Reading a minibinder interface on a thioredoxin-like fold

The binder covers a surface of loops and neighboring helices on its target, a bacterial thioredoxin-like fold domain-containing protein. Leucine, isoleucine, valine and proline make much of this patch hydrophobic, with threonines and positively charged side chains among them.

Target sequence: MKIELFRTILCPRCLFVSRILKKIVADSPHLELETIEVATNLTQTRQAGIKTVPAIRIGNDVLTGIILTPRMIRRFIDQHLPDDAAGQNRPGH

Starting binder, 81 residues: PHLSESDINFLADLFGGMSPRMLYNNFEWFAKRFVREGEGAEEKTKLAYRVFLRNLKRKGAKKEIRKLKKLFKKTIKKINQ

The two are predicted to dock like this:
């Protein structure tokens, strides 16, 4: 499953979100992260309808806001996982 | 490469939810980082300045504008020394 992060070097909070996403993807072989630098990809960012950064996109769904917590990010990813993959990283019942 | 006024407006829009204090604090954080890194520092500082100044002007944040201009001049001086 491909996760797209729209971010820019002008955004310190984007560095935090990038770190969280890199760790999640490193622990989950079925996940893939693409980072889009907004300042050098303005056309792609406009076409995606991105209104604020950081913005995380999976398919056509976008999670964005000035503050994205690890819980918000994990929940957004879990909502898009296939049922088999979603059980992979859960702690036991 | 040169960014158009439309491009700067689009980049500024991405930060439109930030308060004047947040905008200034973000620029200050980047200014310190750009001076430390050296590579492309002047161009990055100019880009950040254009984007955050645009937002501060939109908000009428005169105090933060004065502080931002002063910090920008100081930062450019440090980069070029």
């Amino acid at each position: 499953m491909k996760i797209e992060l729209f971010r820019t070097i002008l955004c310190p909070r984007c560095l935090f979100v990038s770190r969280i996403l890199k760790k999640i993807v490193a622990d989950s072989p079925h996940l893939e992260l693409e980072t889009i630098e907004v300042a050098t990809n303005l056309t792609q960012t406009r076409q995606a309808g991105i209104k604020t950064v950081p913005a995380i996109r999976i398919g056509n769904d976008v999670l964005t806001g000035i503050i994205l917590t690890p819980r918000m990010i994990r929940r957004f990813i879990d909502q898009h996982l296939p049922d088999d993959a979603a059980g992979q990283n859960r702690p036991g019942h | 490469p040169h960014l158009s006024e439309s491009d700067i407006n689009f980049l500024a829009d991405l930060f439109g939810g930030m308060s004047p204090r947040m905008l200034y604090n973000n620029f200050e954080w980047f200014a310190k980082r750009f001076v430390r890194e050296g590579e492309g520092a002047e161009e990055k500082t100019k880009l950040a300045y254009r984007v955050f100044l645009r937002n501060l002007k939109r908000k009428g944040a005169k105090k933060e504008i004065r502080k931002l201009k002063k910090l920008f001049k100081k930062t450019i001086k440090k980069i070029n020394q």

All structures and binding effects here are computed, so however plausible they seem, none is a measurement. Each variant is made from, and compared with, the best design so far, called the parent.

In the binder's first helix, D7 touches target L42 and forms a salt bridge with target R46, while F15 rests against target T8, L10 and C11. Is D7→Y/F15→L expected to bind less well than the parent?

Prediction: Yes, less well. No reliable bound arrangement emerges. Losing the charge pair is a plausible cause, but the two replacements cannot be judged separately.

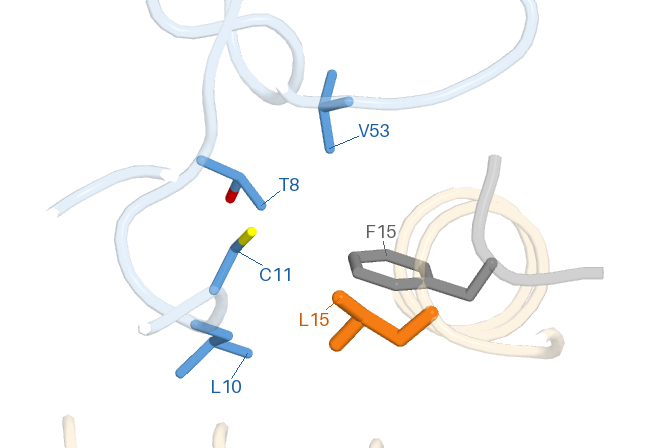
F15→L, with the old side chain gray, the new one orange, and target T8, L10, C11 and V53 blue. Throughout, dashed lines are the polar contacts of just the one model drawn; the text follows the consensus of the predictions, so the two can differ.

N26, in the binder's second helix, lies against target P12. Does N26→D raise the modelled affinity?

Prediction: Yes, greatly, and this variant becomes the parent. D26 keeps the proline contact and forms a salt bridge with target R13, while binder M18 gains contact with target R13 and I66. Aspartate probably suits the site because it adds a complementary charge with little change in shape.

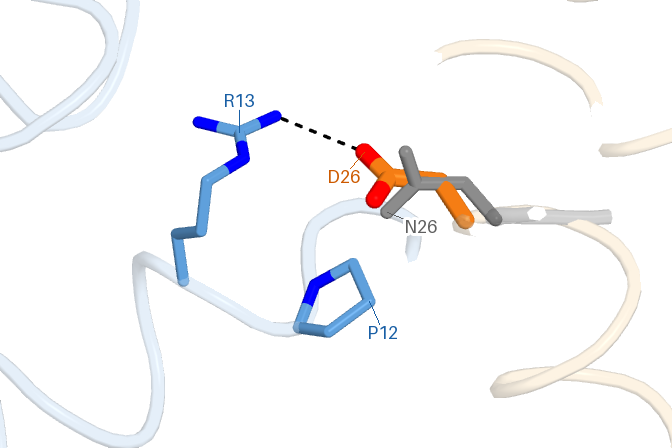
N26→D beside target P12 and R13.

Binder loop residue M18 now touches target R13 and I66. What would you anticipate from M18→W?

Prediction: A decline in binding. Tryptophan keeps only target I66, and binder F52 loses target L10. A rigid ring may follow this surface less easily than flexible methionine.

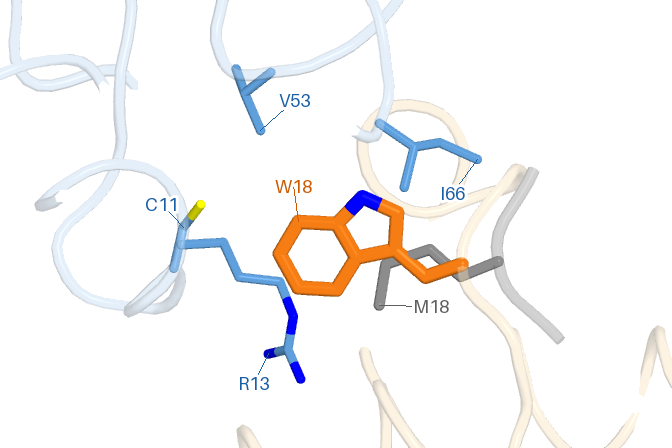
M18→W near target C11, R13, V53 and I66.

G17 in the binder's loop grazes target I66, and A48 in its third helix grazes target L10. Is G17→V/A48→V expected to bind less well than the parent?

Prediction: Yes, it binds less well. Both valines make fuller contact with those neighbors, but binder F15 loses target T8 and binder F52 loses target L10. Added bulk at either position may displace existing packing.

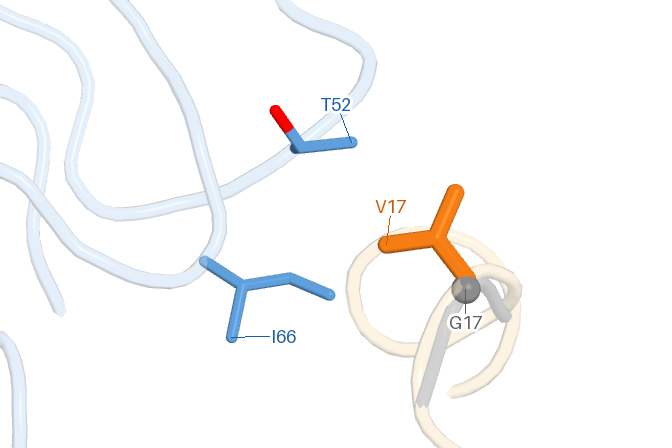
G17→V beside target T52 and I66.

L14, in the binder's first helix, nestles against the target loop from I50 through V53. Is L14→I a gain-of-affinity replacement in the model?

Prediction: No, it reduces affinity. Isoleucine touches target T52 and V53 and makes a backbone hydrogen bond to T52, but gives up target I50 and K51. Binder F52 also loses target L10. Branching nearer the backbone probably fits this loop less well.

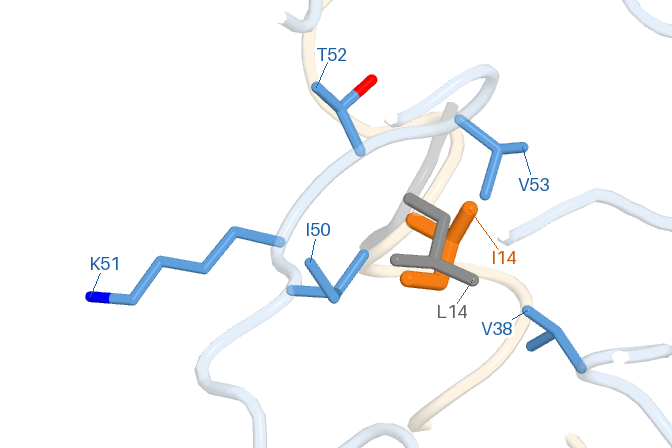
L14→I among target V38, I50, K51, T52 and V53.

Binder F15 contacts target T8, L10, C11 and V53, and binder L47, in the third helix, contacts target L10. What would you expect from F15→V/L47→M?

Prediction: An improvement in binding, and both replacements are carried forward. V15 only brushes target T8 and V53, while M47 reaches target L10 and A39. Binder L14 gains a hydrogen bond between its backbone and that of target V53, and binder W29 gains target C11. The smaller valine may let the chains settle together, though this pair alone cannot assign credit.

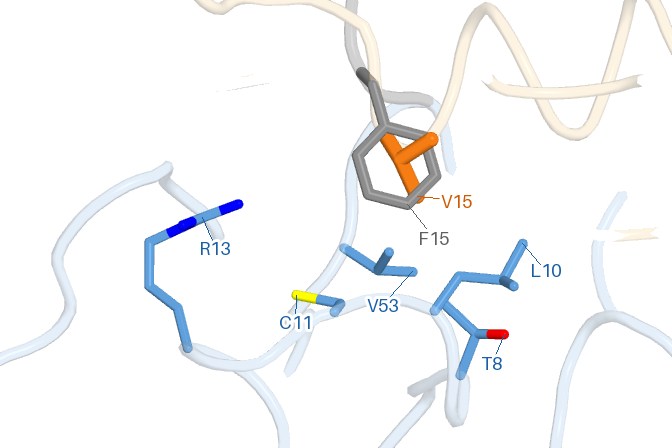
F15→V near target T8, L10, C11 and V53.

Binder D7 touches target L42 and pairs with target R46, while binder L11, a helical turn away, covers target V38, A39 and L42. Does D7→S/L11→I weaken computed binding?

Prediction: Yes, severely. The binder can no longer be placed with confidence. Serine cannot make the salt bridge, and isoleucine changes the hydrophobic shape, so either could be responsible.

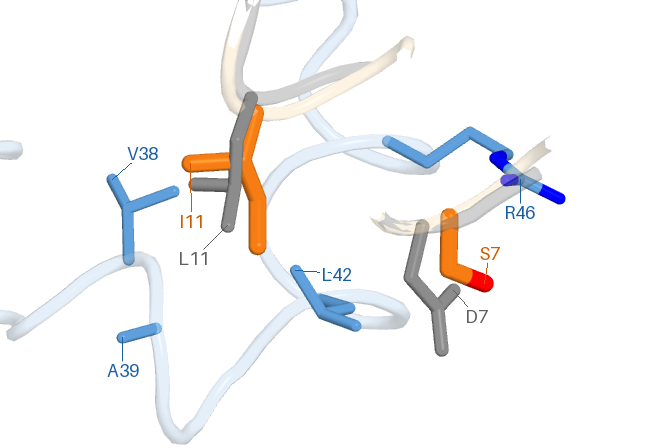
D7→S/L11→I with target V38, A39, L42 and R46.

In the binder's second helix, D26 meets target P12 and R13, and F30 lies on target I9 and L10. Does D26→H/F30→L increase predicted affinity?

Prediction: No, affinity falls. H26 touches target L10 and P12 and hydrogen-bonds to the backbone of target I9, but the salt bridge is gone. L30 keeps both neighbors. Binder L14 loses its backbone bond, and binder M18 and W29 lose target R13 and C11, respectively. The missing charge is a likely contributor, though it is not isolated here.

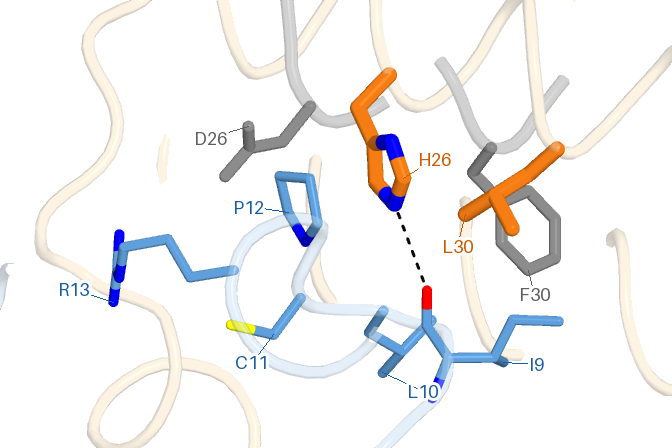
D26→H/F30→L with target I9, L10, P12 and R13.

Binder V15 makes only glancing contact with target T8 and V53. If you restored phenylalanine with V15→F, what would you anticipate?

Prediction: Weaker binding. The ring again covers target T8, L10, C11 and V53, but binder L11 loses target A39, and binder L14 loses target V38 and its backbone bond to target V53. This suggests that a large side chain here makes its own contacts at its neighbors' expense.

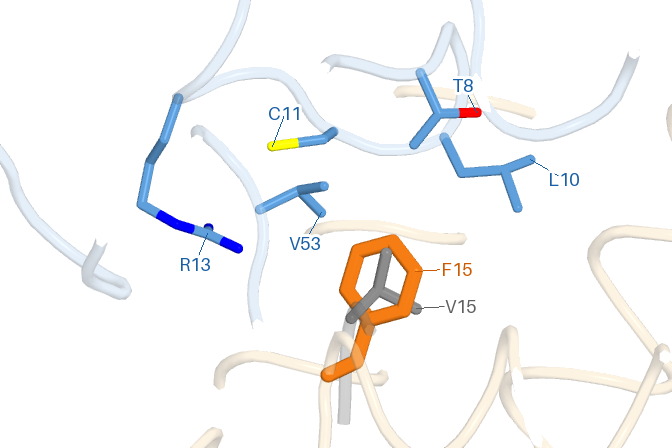
V15→F near target T8, L10, C11 and V53.

W29, in the binder's second helix, spans target C11, P12 and L15. Is W29→F expected to bind less well than the parent?

Prediction: Yes, far less well. Phenylalanine retains target P12 and L15 but not C11, although binder F30 picks up target C11 and P12. Tryptophan's broader ring probably covers this patch more completely.

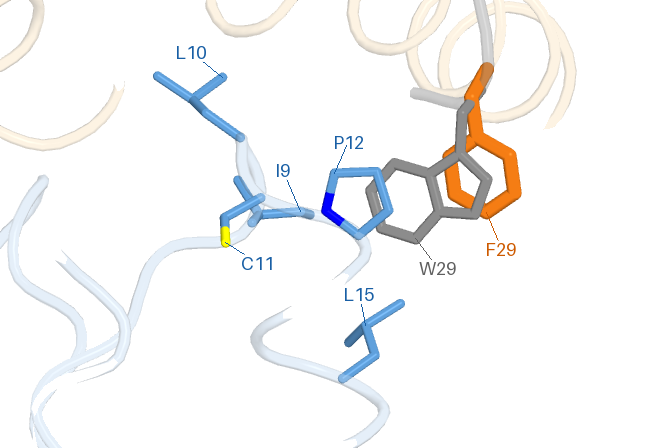
W29→F beside target C11, P12 and L15.

Binder G17 scarcely reaches target I66. Is G17→Y a gain-of-affinity replacement in the model?

Prediction: No, it sharply reduces affinity. Tyrosine contacts target T52 and I66 and hydrogen-bonds to the backbone of target V53, while binder W29 loses target C11 and binder K44 loses target I9. The loop may need glycine's small size or backbone freedom, which would also fit the valine result.

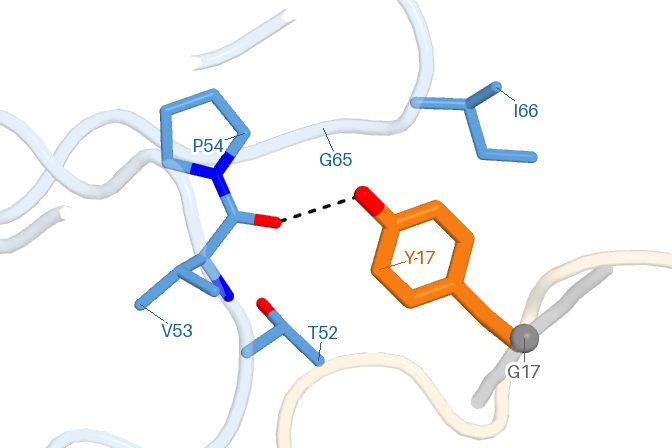
G17→Y near target T52, V53 and I66.

Binder L14 sits against target V38 and I50 through V53, while binder R33, in the second helix, just brushes target L15. What would you expect from L14→I/R33→G?

Prediction: A large decline in binding. I14 keeps the backbone bond to target V53 and adds one to target T52, but loses packing against target V38 and T52. G33 has no lasting contact. Binder W29 loses target C11 as binder F30 gains target C11 and P12. Glycine may loosen the helix, compounding the cost seen earlier for isoleucine.

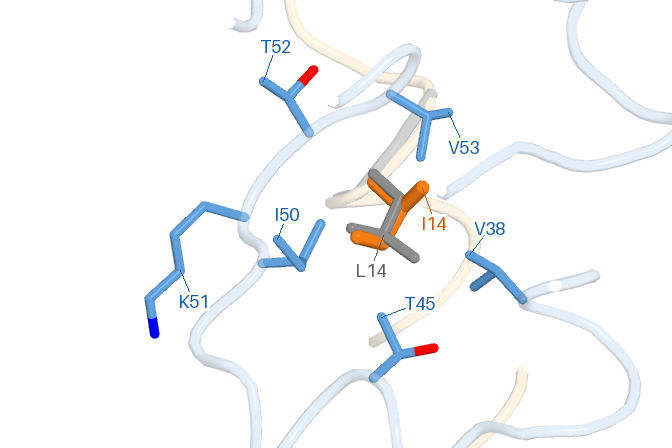
L14→I with target V38, T45 and I50 through V53.

L3, in the binder's opening loop, lightly touches target A39 and L42, as binder R33 does target L15. Does L3→M/R33→E weaken computed binding?

Prediction: Yes, greatly. M3 remains marginal and E33 has no stable partner, so the contacts do not explain the drop.

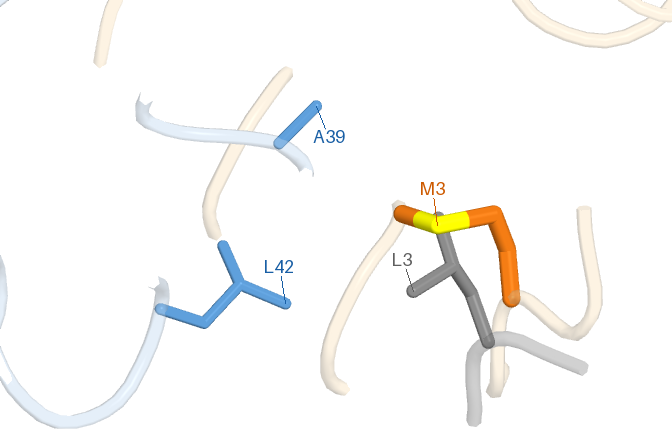
L3→M beside target A39 and L42.

Binder D26 rests on target P12 and pairs with target R13. Does D26→Y raise the modelled affinity?

Prediction: No, it falls steeply, and the bound arrangement becomes uncertain. A bulky, neutral ring cannot form the salt bridge, which supports the inference that this position needs a compact acid.

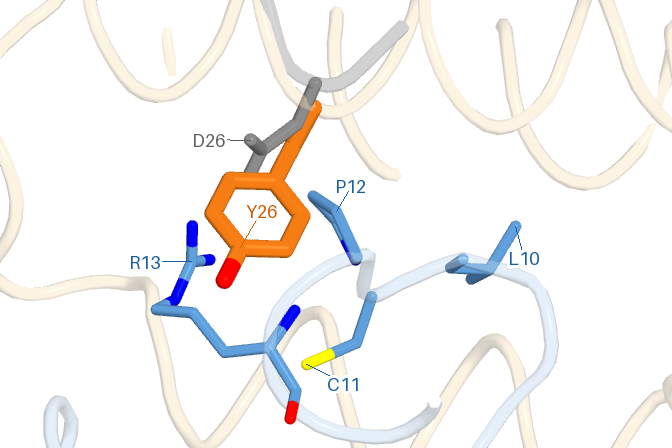
D26→Y laid onto the parent's pose, near target L10, C11, P12 and R13.

Binder L3 only skims target A39 and L42. What would you anticipate from L3→Y?

Prediction: Better binding, and this variant becomes the parent. Tyrosine lies against target L42 and hydrogen-bonds to the backbone of target A39, although binder K44 loses target I9. A ring with a polar tip probably anchors this edge in a way leucine cannot.

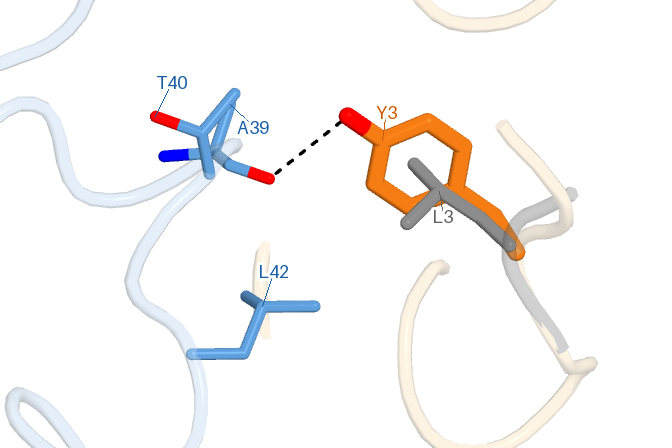
L3→Y beside target A39, T40 and L42.

In this parent, binder M47 contacts target L10. Is M47→L expected to bind less well?

Prediction: Yes, less well. Leucine still touches target L10. Binder F30 gains target C11 and P12, and binder K44 regains target I9, but binder W29 loses target C11. Methionine's flexibility may allow better seating, though the contacts give no clear explanation.

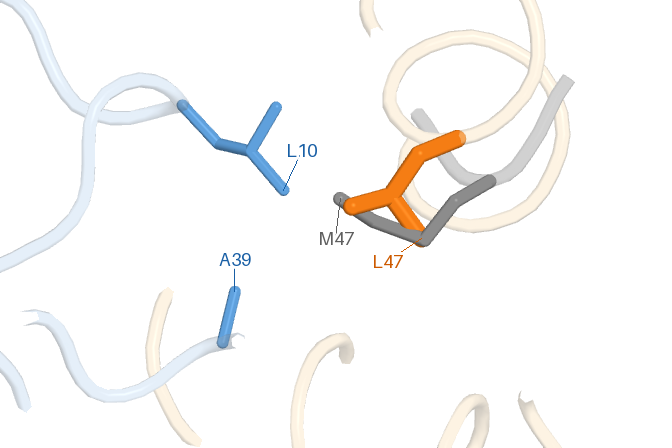
M47→L near target L10 and A39.

The best design overall carries L3→Y/F15→V/N26→D/L47→M. It is predicted to bind far better than the start, with a confidently modelled interface.

Final sequence: PHYSESDINFLADLVGGMSPRMLYNDFEWFAKRFVREGEGAEEKTKMAYRVFLRNLKRKGAKKEIRKLKKLFKKTIKKINQ

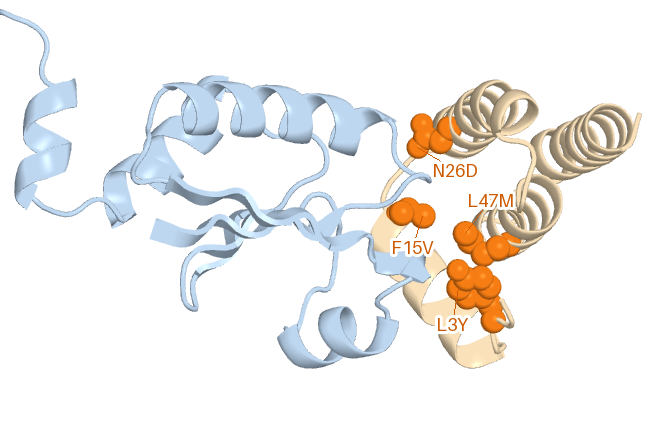
The final complex, with the target pale blue, the binder pale orange, and side chains that differ from the start as orange spheres.

The predictions favor a hydrophobic binder face with two acidic anchors, D7 opposite target R46 and D26 opposite target R13, the latter more directly supported. On the binder's first helix, F10 and L11 cover target L42, leucine at 14 fits the target loop from I50 through V53, and a small valine at 15 appears to leave room for its neighbors. Binder position 29 favors tryptophan over target C11, P12 and L15, position 3 favors a hydrogen-bonding tyrosine, and position 47 favors methionine, which joins binder F30, F34, V51 and F52 around target I9 and L10.

The predictions argue against removing either acid, adding bulk at binder positions 15, 17 or 18, or placing isoleucine at 14. Keeping binder R33 is prudent, although it is replaced only alongside other changes. On this surface, a new contact is best weighed against the ones it disturbs.